A minibinder for a bacterial HNH endonuclease signature motif containing protein

The binder covers a largely helical surface of its target, a bacterial HNH endonuclease signature motif containing protein. Acidic and nonpolar side chains line a helix near the end of the target chain, beside a loop bearing aromatic residues. The 69-residue binder meets this surface with its second and third helices.

Target sequence: MRSKNKPAPTKAEKAHADRLASMACVVCGSPGPSTVHHIKQRSFWYCVPLCQDCHQGPMLGIHGQKRAWTLAKMDETDALAATIERLNG

Starting binder: SDDDDDLDIDEIERKVEANPFYLIGQLKKMRERRKKGKLRRKLKKLLRKYVPAIIKAIQEEQARRRRRQ

In silico complex, binder last:
């Protein structure tokens, strides 16, 4: 089996992901390093930095009950906007 | 005016196309003022459409800043 036709990330895409991983979580503000959550699995540009709880936590995380996101009143697009604001300074 | 009555969708899209940093500024204003409604939803749709272009513009501006040092 082959799962995917997705090519490996370019140097620019990997550098972008590494920069996001050095940031604090955009949902709760927990200092980094963060995990990198892909909003679109095929694109490195649609990524946001999340602490483990806001990413994978069964209660708090986007893949679980999303309680951290509900408390912050954020969806994934809000997190993407906040991430881009940080990149722009 | 930058209030909630600026709902000229075509003008907003033209401004974003001309300057992706306009979109970043507008979304920051919406968040700081906690605005909701049709404008916020439209701006979020435009963000998802233009993310690669916005990131490229940021990277180019950062390269320009390095040259000015």
């Amino acid at each position: 089996m082959r799962s995917k036709n997705k090519p490996a990330p370019t140097k620019a895409e990997k550098a972008h992901a590494d920069r996001l991983a050095s940031m604090a979580c955009v949902v709760c503000g927990s200092p980094g390093p963060s995990t990198v959550h892909h909003i679109k699995q095929r694109s490195f540009w649609y990524c946001v930095p999340l602490c483990q709880d806001c990413h994978q936590g069964p209660m708090l995380g986007i893949h679980g009950q999303k309680r951290a996101w509900t408390l912050a009143k954020m969806d994934e697009t809000d997190a993407l906007a906040a991430t881009i604001e940080r990149l722009n300074g | 005016s930058d209030d909630d009555d600026d709902l000229d969708i075509d003008e907003i899209e033209r401004k974003v196309e001309a300057n992706p940093f306009y979109l970043i500024g507008q979304l920051k204003k919406m968040r700081e003022r906690r605005k909701k409604g049709k404008l916020r939803r439209k701006l979020k749709k435009l963000l998802r459409k233009y993310v690669p272009a916005i990131i490229k513009a940021i990277q180019e501006e950062q390269a320009r800043r390095r040259r000015r040092q």

Every structure here is a computed model of the complex, and every outcome is a prediction drawn from those models, not a measurement. Each step makes substitutions in the parent sequence, meaning the best binder so far, which stays unchanged unless a variant improves on it.

Step 1. Q: Binder R31, in helix 2, forms a salt bridge with target E85, and L47, in helix 3, rests on target A81. Would you expect R to Q at position 31 and L to K at position 47 to destabilise the complex? A: Yes, it is predicted to be greatly destabilised. The variant cannot be placed reliably, so its contacts are unknown. Removing a charge pair and putting a charge against a nonpolar patch could each contribute.

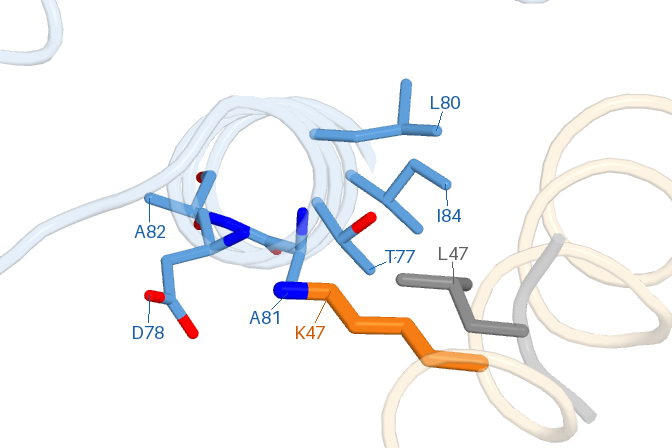
L to K at position 47, overlaid on the parent's pose near target L80, A81 and I84, with the old side chain gray, the new one orange and target residues blue. In every panel, a dashed line is a polar contact in that particular model; a bond that most other predictions lack is treated as absent in the text.

Step 2. Q: Binder I24 touches target I84 and E85, R48 hydrogen-bonds to target Y46 and T77, and I55 lies against target H16 and W45. Do I to K at position 24, R to E at position 48 and I to M at position 55 improve binding? A: No, predicted binding is worse. K24 adds target N88 and M55 adds target I84 and L87, while binder V51 loses target I84. E48 keeps the hydrogen bonds but lacks arginine's packing against target T77. The new charges may be poorly placed, though no substitution is isolated.

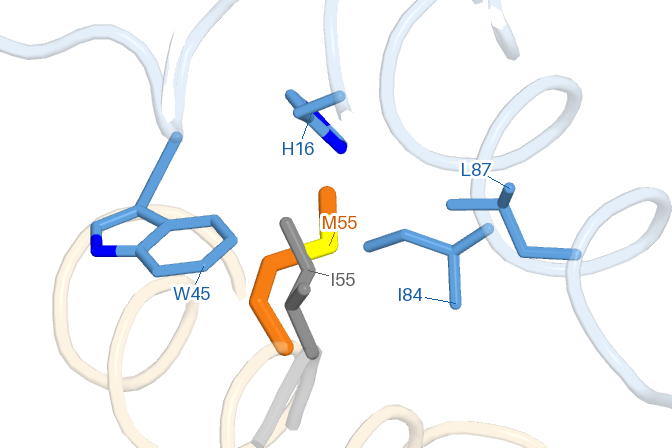
I to M at position 55, with target H16, W45, I84 and L87.

Step 3. Q: Binder K44 forms salt bridges with target D75 and D78 and touches T77, while binder Q59 grazes target W45. Do K to R at position 44 and Q to A at position 59 give better affinity than the parent sequence has? A: No, predicted affinity is far poorer. R44 still touches target T77 but bridges neither aspartate. Binder R31 also loses its bridge to target E85, and binder R48 its hold on target T77. Positive charge alone seems insufficient, perhaps because arginine's broad tip fits less well than lysine's compact one.

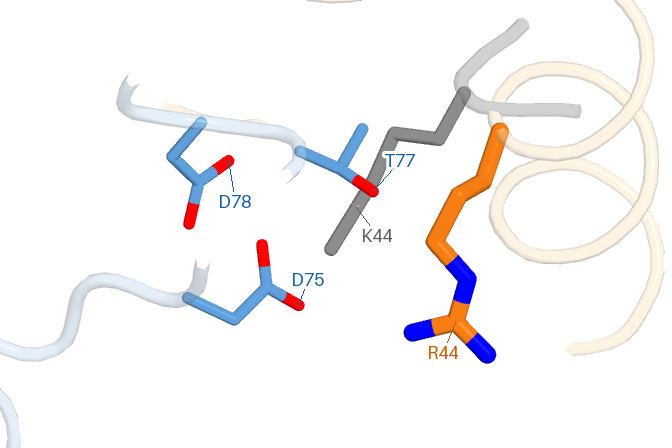
K to R at position 44, with target D75, T77 and D78.

Step 4. Q: Binder R31 pairs with target E85, and I55 covers target H16 and W45. Can a variant with R to N at position 31 and I to S at position 55 out-bind the parent sequence? A: No, it is predicted to fall far short. The model gives no dependable arrangement of the chains. Asparagine cannot form the salt bridge and serine offers the rings little nonpolar surface, so both helices may lose their grip.

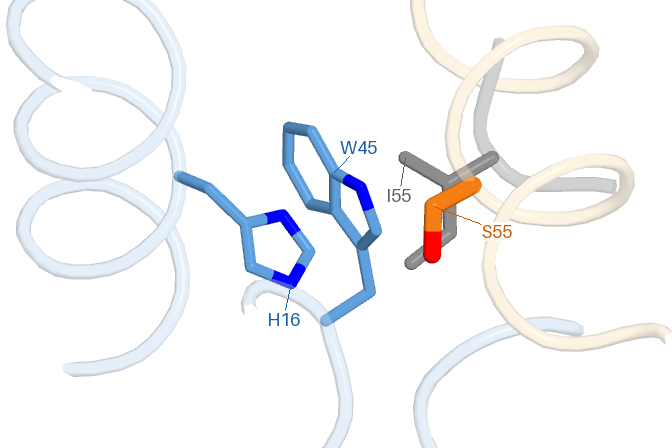
I to S at position 55, with target H16 and W45.

Step 5. Q: Binder R40, in helix 3, forms a salt bridge with target D78. Would you expect R to Q at position 40 to destabilise the complex? A: No, predicted stability stays about the same. Q40 hardly reaches target D78. This bridge appears dispensable, possibly because binder K44 already pairs with that aspartate.

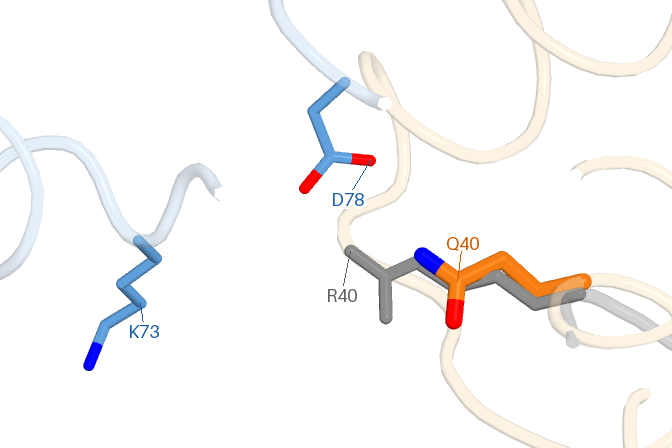
R to Q at position 40, with target K73 and D78.

Step 6. Q: Binder R48, in helix 3, makes a backbone hydrogen bond to target Y46, and both presses against and hydrogen-bonds to target T77. Does R to Q at position 48 improve binding? A: Yes, predicted binding improves, and this variant becomes the parent sequence. Q48 keeps the hydrogen bonds and gives up the packing. No added contact explains the gain, but a shorter, neutral side chain may be easier to accommodate.

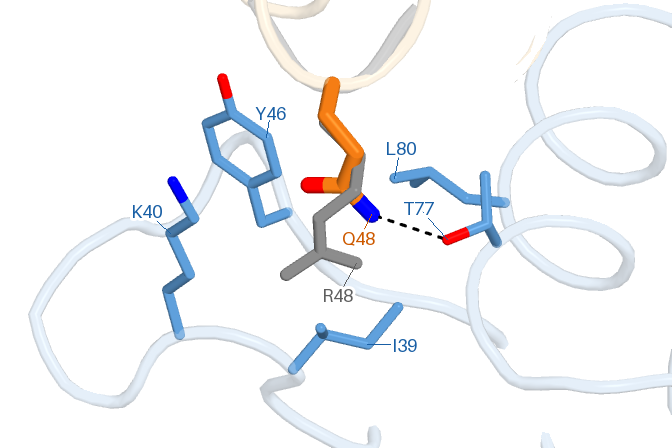
R to Q at position 48, with target K40, Y46, T77 and L80.

Step 7. Q: Binder F21 touches target N88, V51 nestles among target W45, Y46, L80 and I84, and binder Q62 hydrogen-bonds to the backbone of target L87. Do F to L at position 21, V to A at position 51 and Q to H at position 62 give better affinity? A: No, predicted affinity is about equal. L21 only brushes target N88, A51 retains just target Y46, and H62 rests on target N88. Those losses would suggest a penalty, so the contacts do not explain the tie.

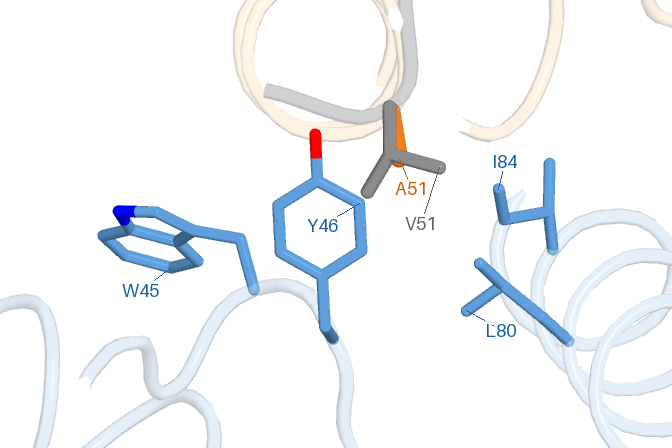
V to A at position 51, with target W45, Y46, L80 and I84.

Step 8. Q: Binder L27 skims target A81, loop residue K36 has no lasting target contact, and I55 meets target H16 and W45. Can a variant with L to F at position 27, K to L at position 36 and I to L at position 55 out-bind the parent sequence? A: No, it is predicted to fall short. F27 settles on target A81, L36 stays clear, and L55 keeps the same partners, while binder K28 loses target E85. The larger ring may nudge helix 2, but the cause is uncertain.

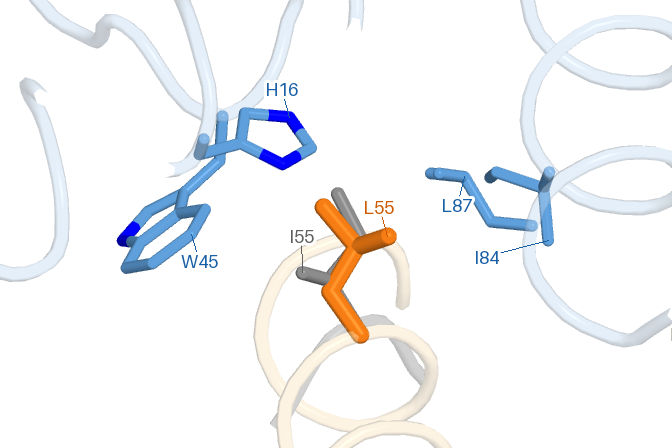
I to L at position 55, with target H16, W45, I84 and L87.

Step 9. Q: Binder K28, in helix 2, lies against target E85. Would you expect K to T at position 28 to destabilise the complex? A: Yes, the modelled complex is less stable. T28 keeps the contact and even adds a hydrogen bond to target E85, so the contacts leave the decline unexplained. In general, a new hydrogen bond need not repay the cost of displacing water.

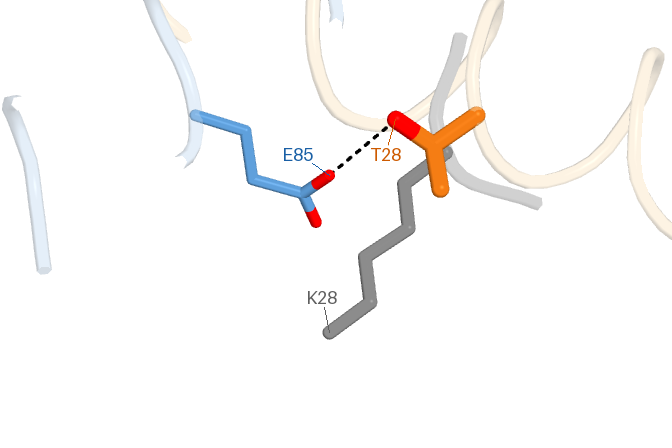
K to T at position 28, with target E85.

Step 10. Q: Binder I24 now touches target I84 and N88, and Q62 bonds to the backbone of target L87. Do I to V at position 24 and Q to H at position 62 improve binding? A: No, they make predicted binding worse. V24 keeps the same partners, while H62 trades the backbone hydrogen bond for one to target R19. Since H62 is part of the tie in step 7, valine's shorter reach may matter, though neither substitution is tested alone.

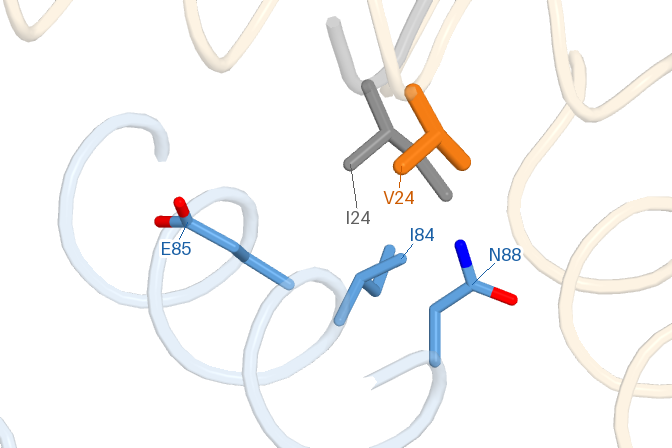
I to V at position 24, with target I84, E85 and N88.

Step 11. Q: Binder K28 touches target E85, and Q48 hydrogen-bonds to target Y46 and T77. Do K to R at position 28 and Q to L at position 48 give better affinity than the parent sequence has? A: No, computed affinity is poorer. R28 gains a salt bridge with target E85, and binder I55 reaches target I84. L48 keeps the backbone bond and lies against target Y46 and T77, but loses the hydrogen bond to T77. These mostly favorable-looking contacts do not account for the result.

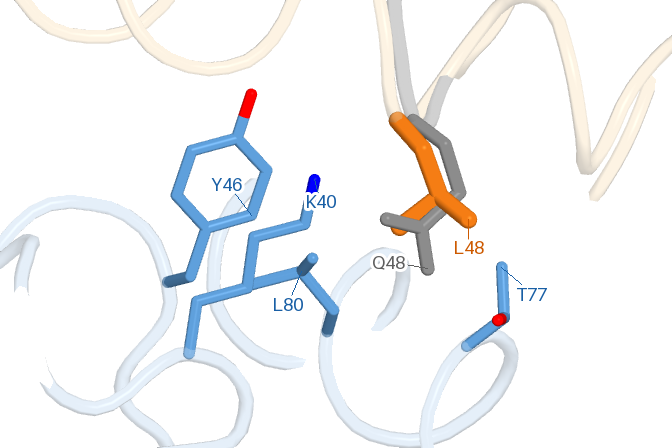
Q to L at position 48, with target K40, Y46, T77 and L80.

Step 12. Q: Binder F21 rests on target N88, and I55 on target H16 and W45. Can a variant with F to V at position 21 and I to Y at position 55 out-bind the parent sequence? A: No, its predicted binding falls short. V21 scarcely meets target N88. Y55 adds target I84 and L87, but binder P52 loses target W45 and binder I58 loses target L87. The bulky tyrosine may gain its contacts at its neighbours' expense.

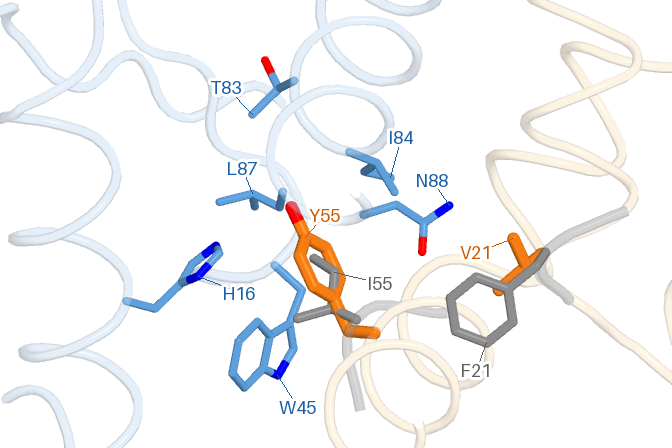
I to Y at position 55 and F to V at position 21, with target H16, W45, I84, L87 and N88.

Step 13. Q: Binder K28 touches target E85, and loop residue R34 sits near target K73, another positive charge. Would you expect K to L at position 28 and R to N at position 34 to destabilise the complex? A: Yes, predicted stability drops. N34 removes the like-charge pairing, L28 spreads over target A81, A82 and E85, and binder I24 and L27 gain target A81. However, binder R31 swaps its bridge with target E85 for a hydrogen bond to the backbone of target A72, which may outweigh the added packing.

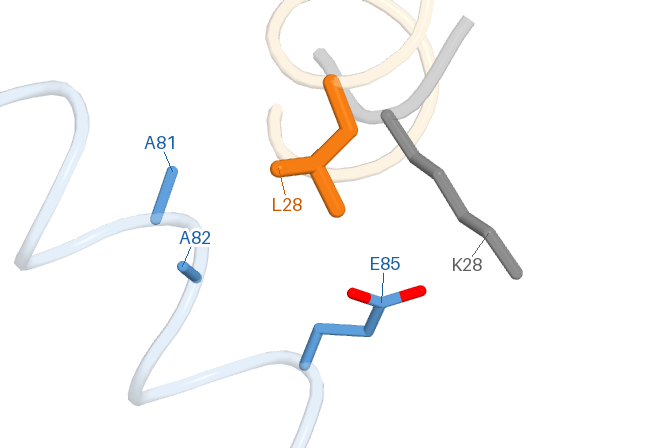
K to L at position 28, with target A81, A82 and E85.

Step 14. Q: Binder I24 meets target I84 and N88, R34 is near target K73, and P52 sits against target W45 and Y46. Do I to V at position 24, R to F at position 34 and P to S at position 52 improve binding? A: No, modelled binding is worse. V24 only grazes its partners, F34 finds none, and S52 keeps just target W45. Binder L27 and R31 gain packing around target A81, but binder K28 and L47 lose contacts and K44 loses its bridge to target D78. The helices may have shifted to a poorer fit.

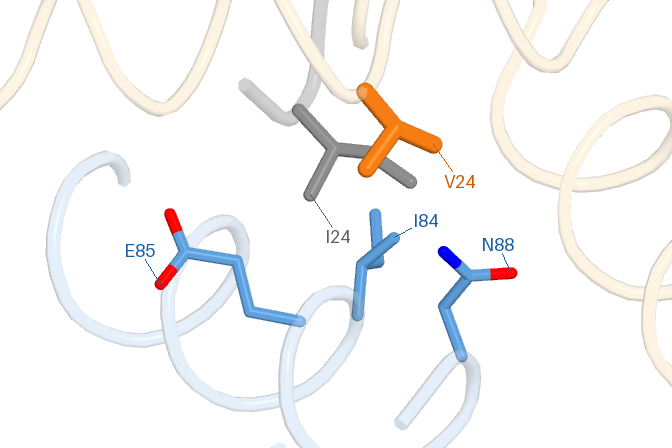
I to V at position 24, with target I84, E85 and N88.

Step 15. Q: Binder R40 pairs with target D78, and K44 with target D75 and D78. Do R to A at position 40 and K to N at position 44 give better affinity? A: No, predicted affinity is far poorer. A40 makes no lasting contact and N44 only touches target T77, so the aspartates lose these partners. Given steps 3 and 5, losing K44 is probably the larger cost.

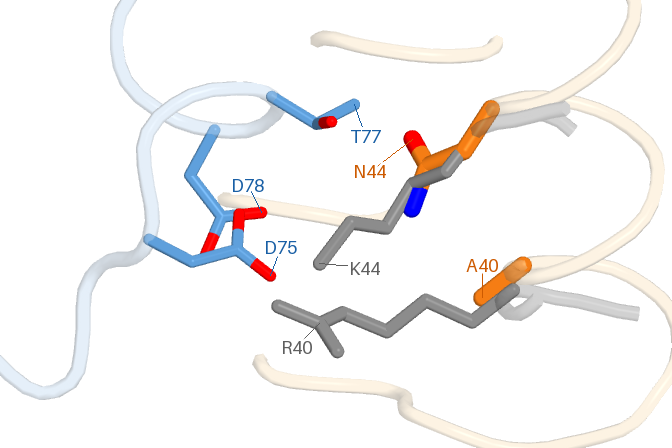
K to N at position 44 and R to A at position 40, with target D75, T77 and D78.

Step 16. Q: Binder F21 touches target N88, Q48 bonds to target Y46 and T77, and V51 contacts target W45, Y46, L80 and I84. Can a variant with F to L at position 21, Q to L at position 48 and V to A at position 51 out-bind the parent sequence? A: Yes, it is predicted to, and all three substitutions are carried forward. L21 brushes target N88, A51 touches only target Y46, and L48 lies against target Y46 and T77 with its backbone bond intact. Binder I55 gains target I84, while binder K28 loses target E85. These substitutions bring no gain in the combinations of steps 7 and 11, so context seems to matter: perhaps the small alanine lets leucine settle better.

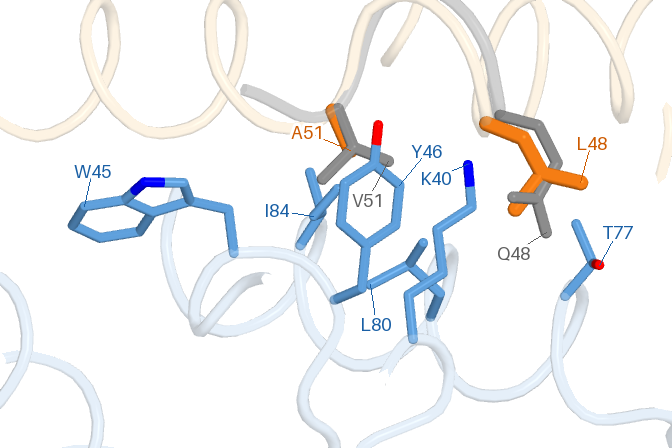
Q to L at position 48 and V to A at position 51, with target W45, Y46, T77, L80 and I84.

Step 17. Q: Binder K35, in the loop, has no regular target partner, and I54, in helix 3, just reaches target I84. Would you expect K to I at position 35 and I to V at position 54 to destabilise the complex? A: No, it is predicted to be stabilised, and both substitutions join the parent sequence. Neither new residue gains a contact. Binder L27 replaces I24 against target I84, and binder I55 adds target L87, so the benefit may come indirectly from how the helices sit.

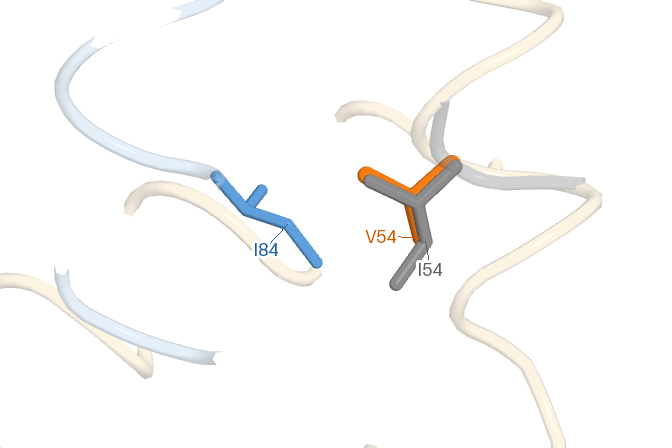
I to V at position 54, with target I84.

Step 18. Q: In the current parent sequence, binder K28 again lies against target E85. Does K to E at position 28 improve binding? A: No, the prediction is roughly neutral. E28 has little contact with target E85, and binder L27 now touches that residue. The glutamates may avoid repulsion by staying apart, and a positive charge at position 28 appears unnecessary in this setting.

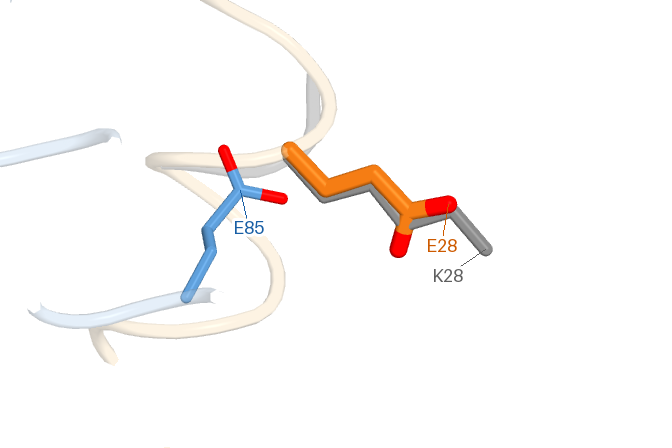
K to E at position 28, with target E85.

Step 19. Q: Binder I24, in helix 2, rests on target N88. Does I to M at position 24 give better affinity than the parent sequence has? A: No, predicted affinity is about equal. M24 spans target I84, E85 and N88, and binder L27 adds target E85. The cost of ordering a flexible methionine may offset its wider reach.

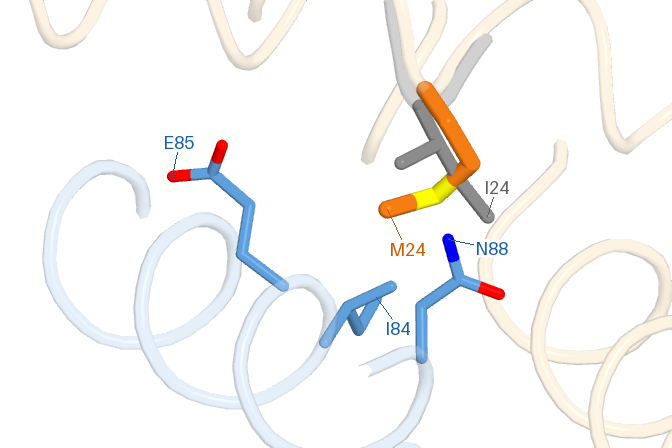
I to M at position 24, with target I84, E85 and N88.

The best design is the variant from step 17, which is predicted to bind far better than the starting binder, with a confidently modelled interface. It differs from the start in carrying L21, I35, L48, A51 and V54.

Final binder: SDDDDDLDIDEIERKVEANPLYLIGQLKKMRERRIKGKLRRKLKKLLLKYAPAVIKAIQEEQARRRRRQ

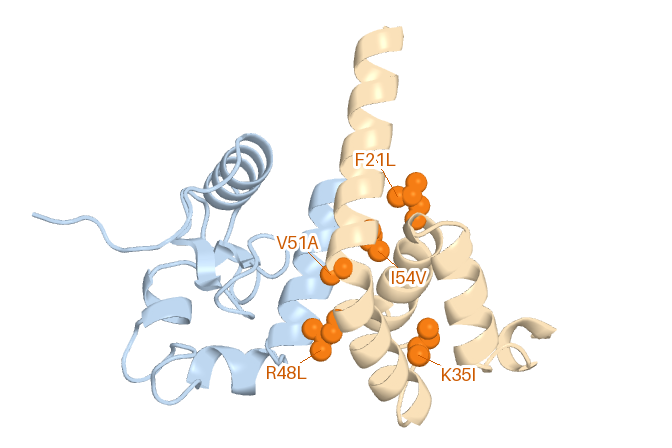
The whole final complex, with the target pale blue, the binder pale orange and the side chains that differ from the start as orange spheres.

The predictions favor a binder that meets the target's acidic residues with well-placed positive charges: lysine at position 44 for target D75 and D78, and arginine at position 31 for target E85. Every variant replacing either fares far worse, although each also carries another substitution. The charge at position 40 appears optional, and position 28 depends on context.

They also favor moderately sized nonpolar side chains along helix 3: L47 on target L80 and A81, P52 on target W45 and Y46, I55 among target H16, W45, I84 and L87, and I58 on target L87 and N88. At position 48, glutamine is preferred to arginine, and leucine does better still when accompanied by L21 and A51. From helix 2, L27 covers target A81 and I84 and I24 covers target N88. Further along helix 3, polar Q62 hydrogen-bonds to target R19 and the backbone of target L87.

The predictions disfavor threonine at position 28 and the tested combinations that replace I55 or P52, shorten I24, or put a charge at position 47. They also argue against adding packing at the cost of the salt bridges made by binder R31 and K44.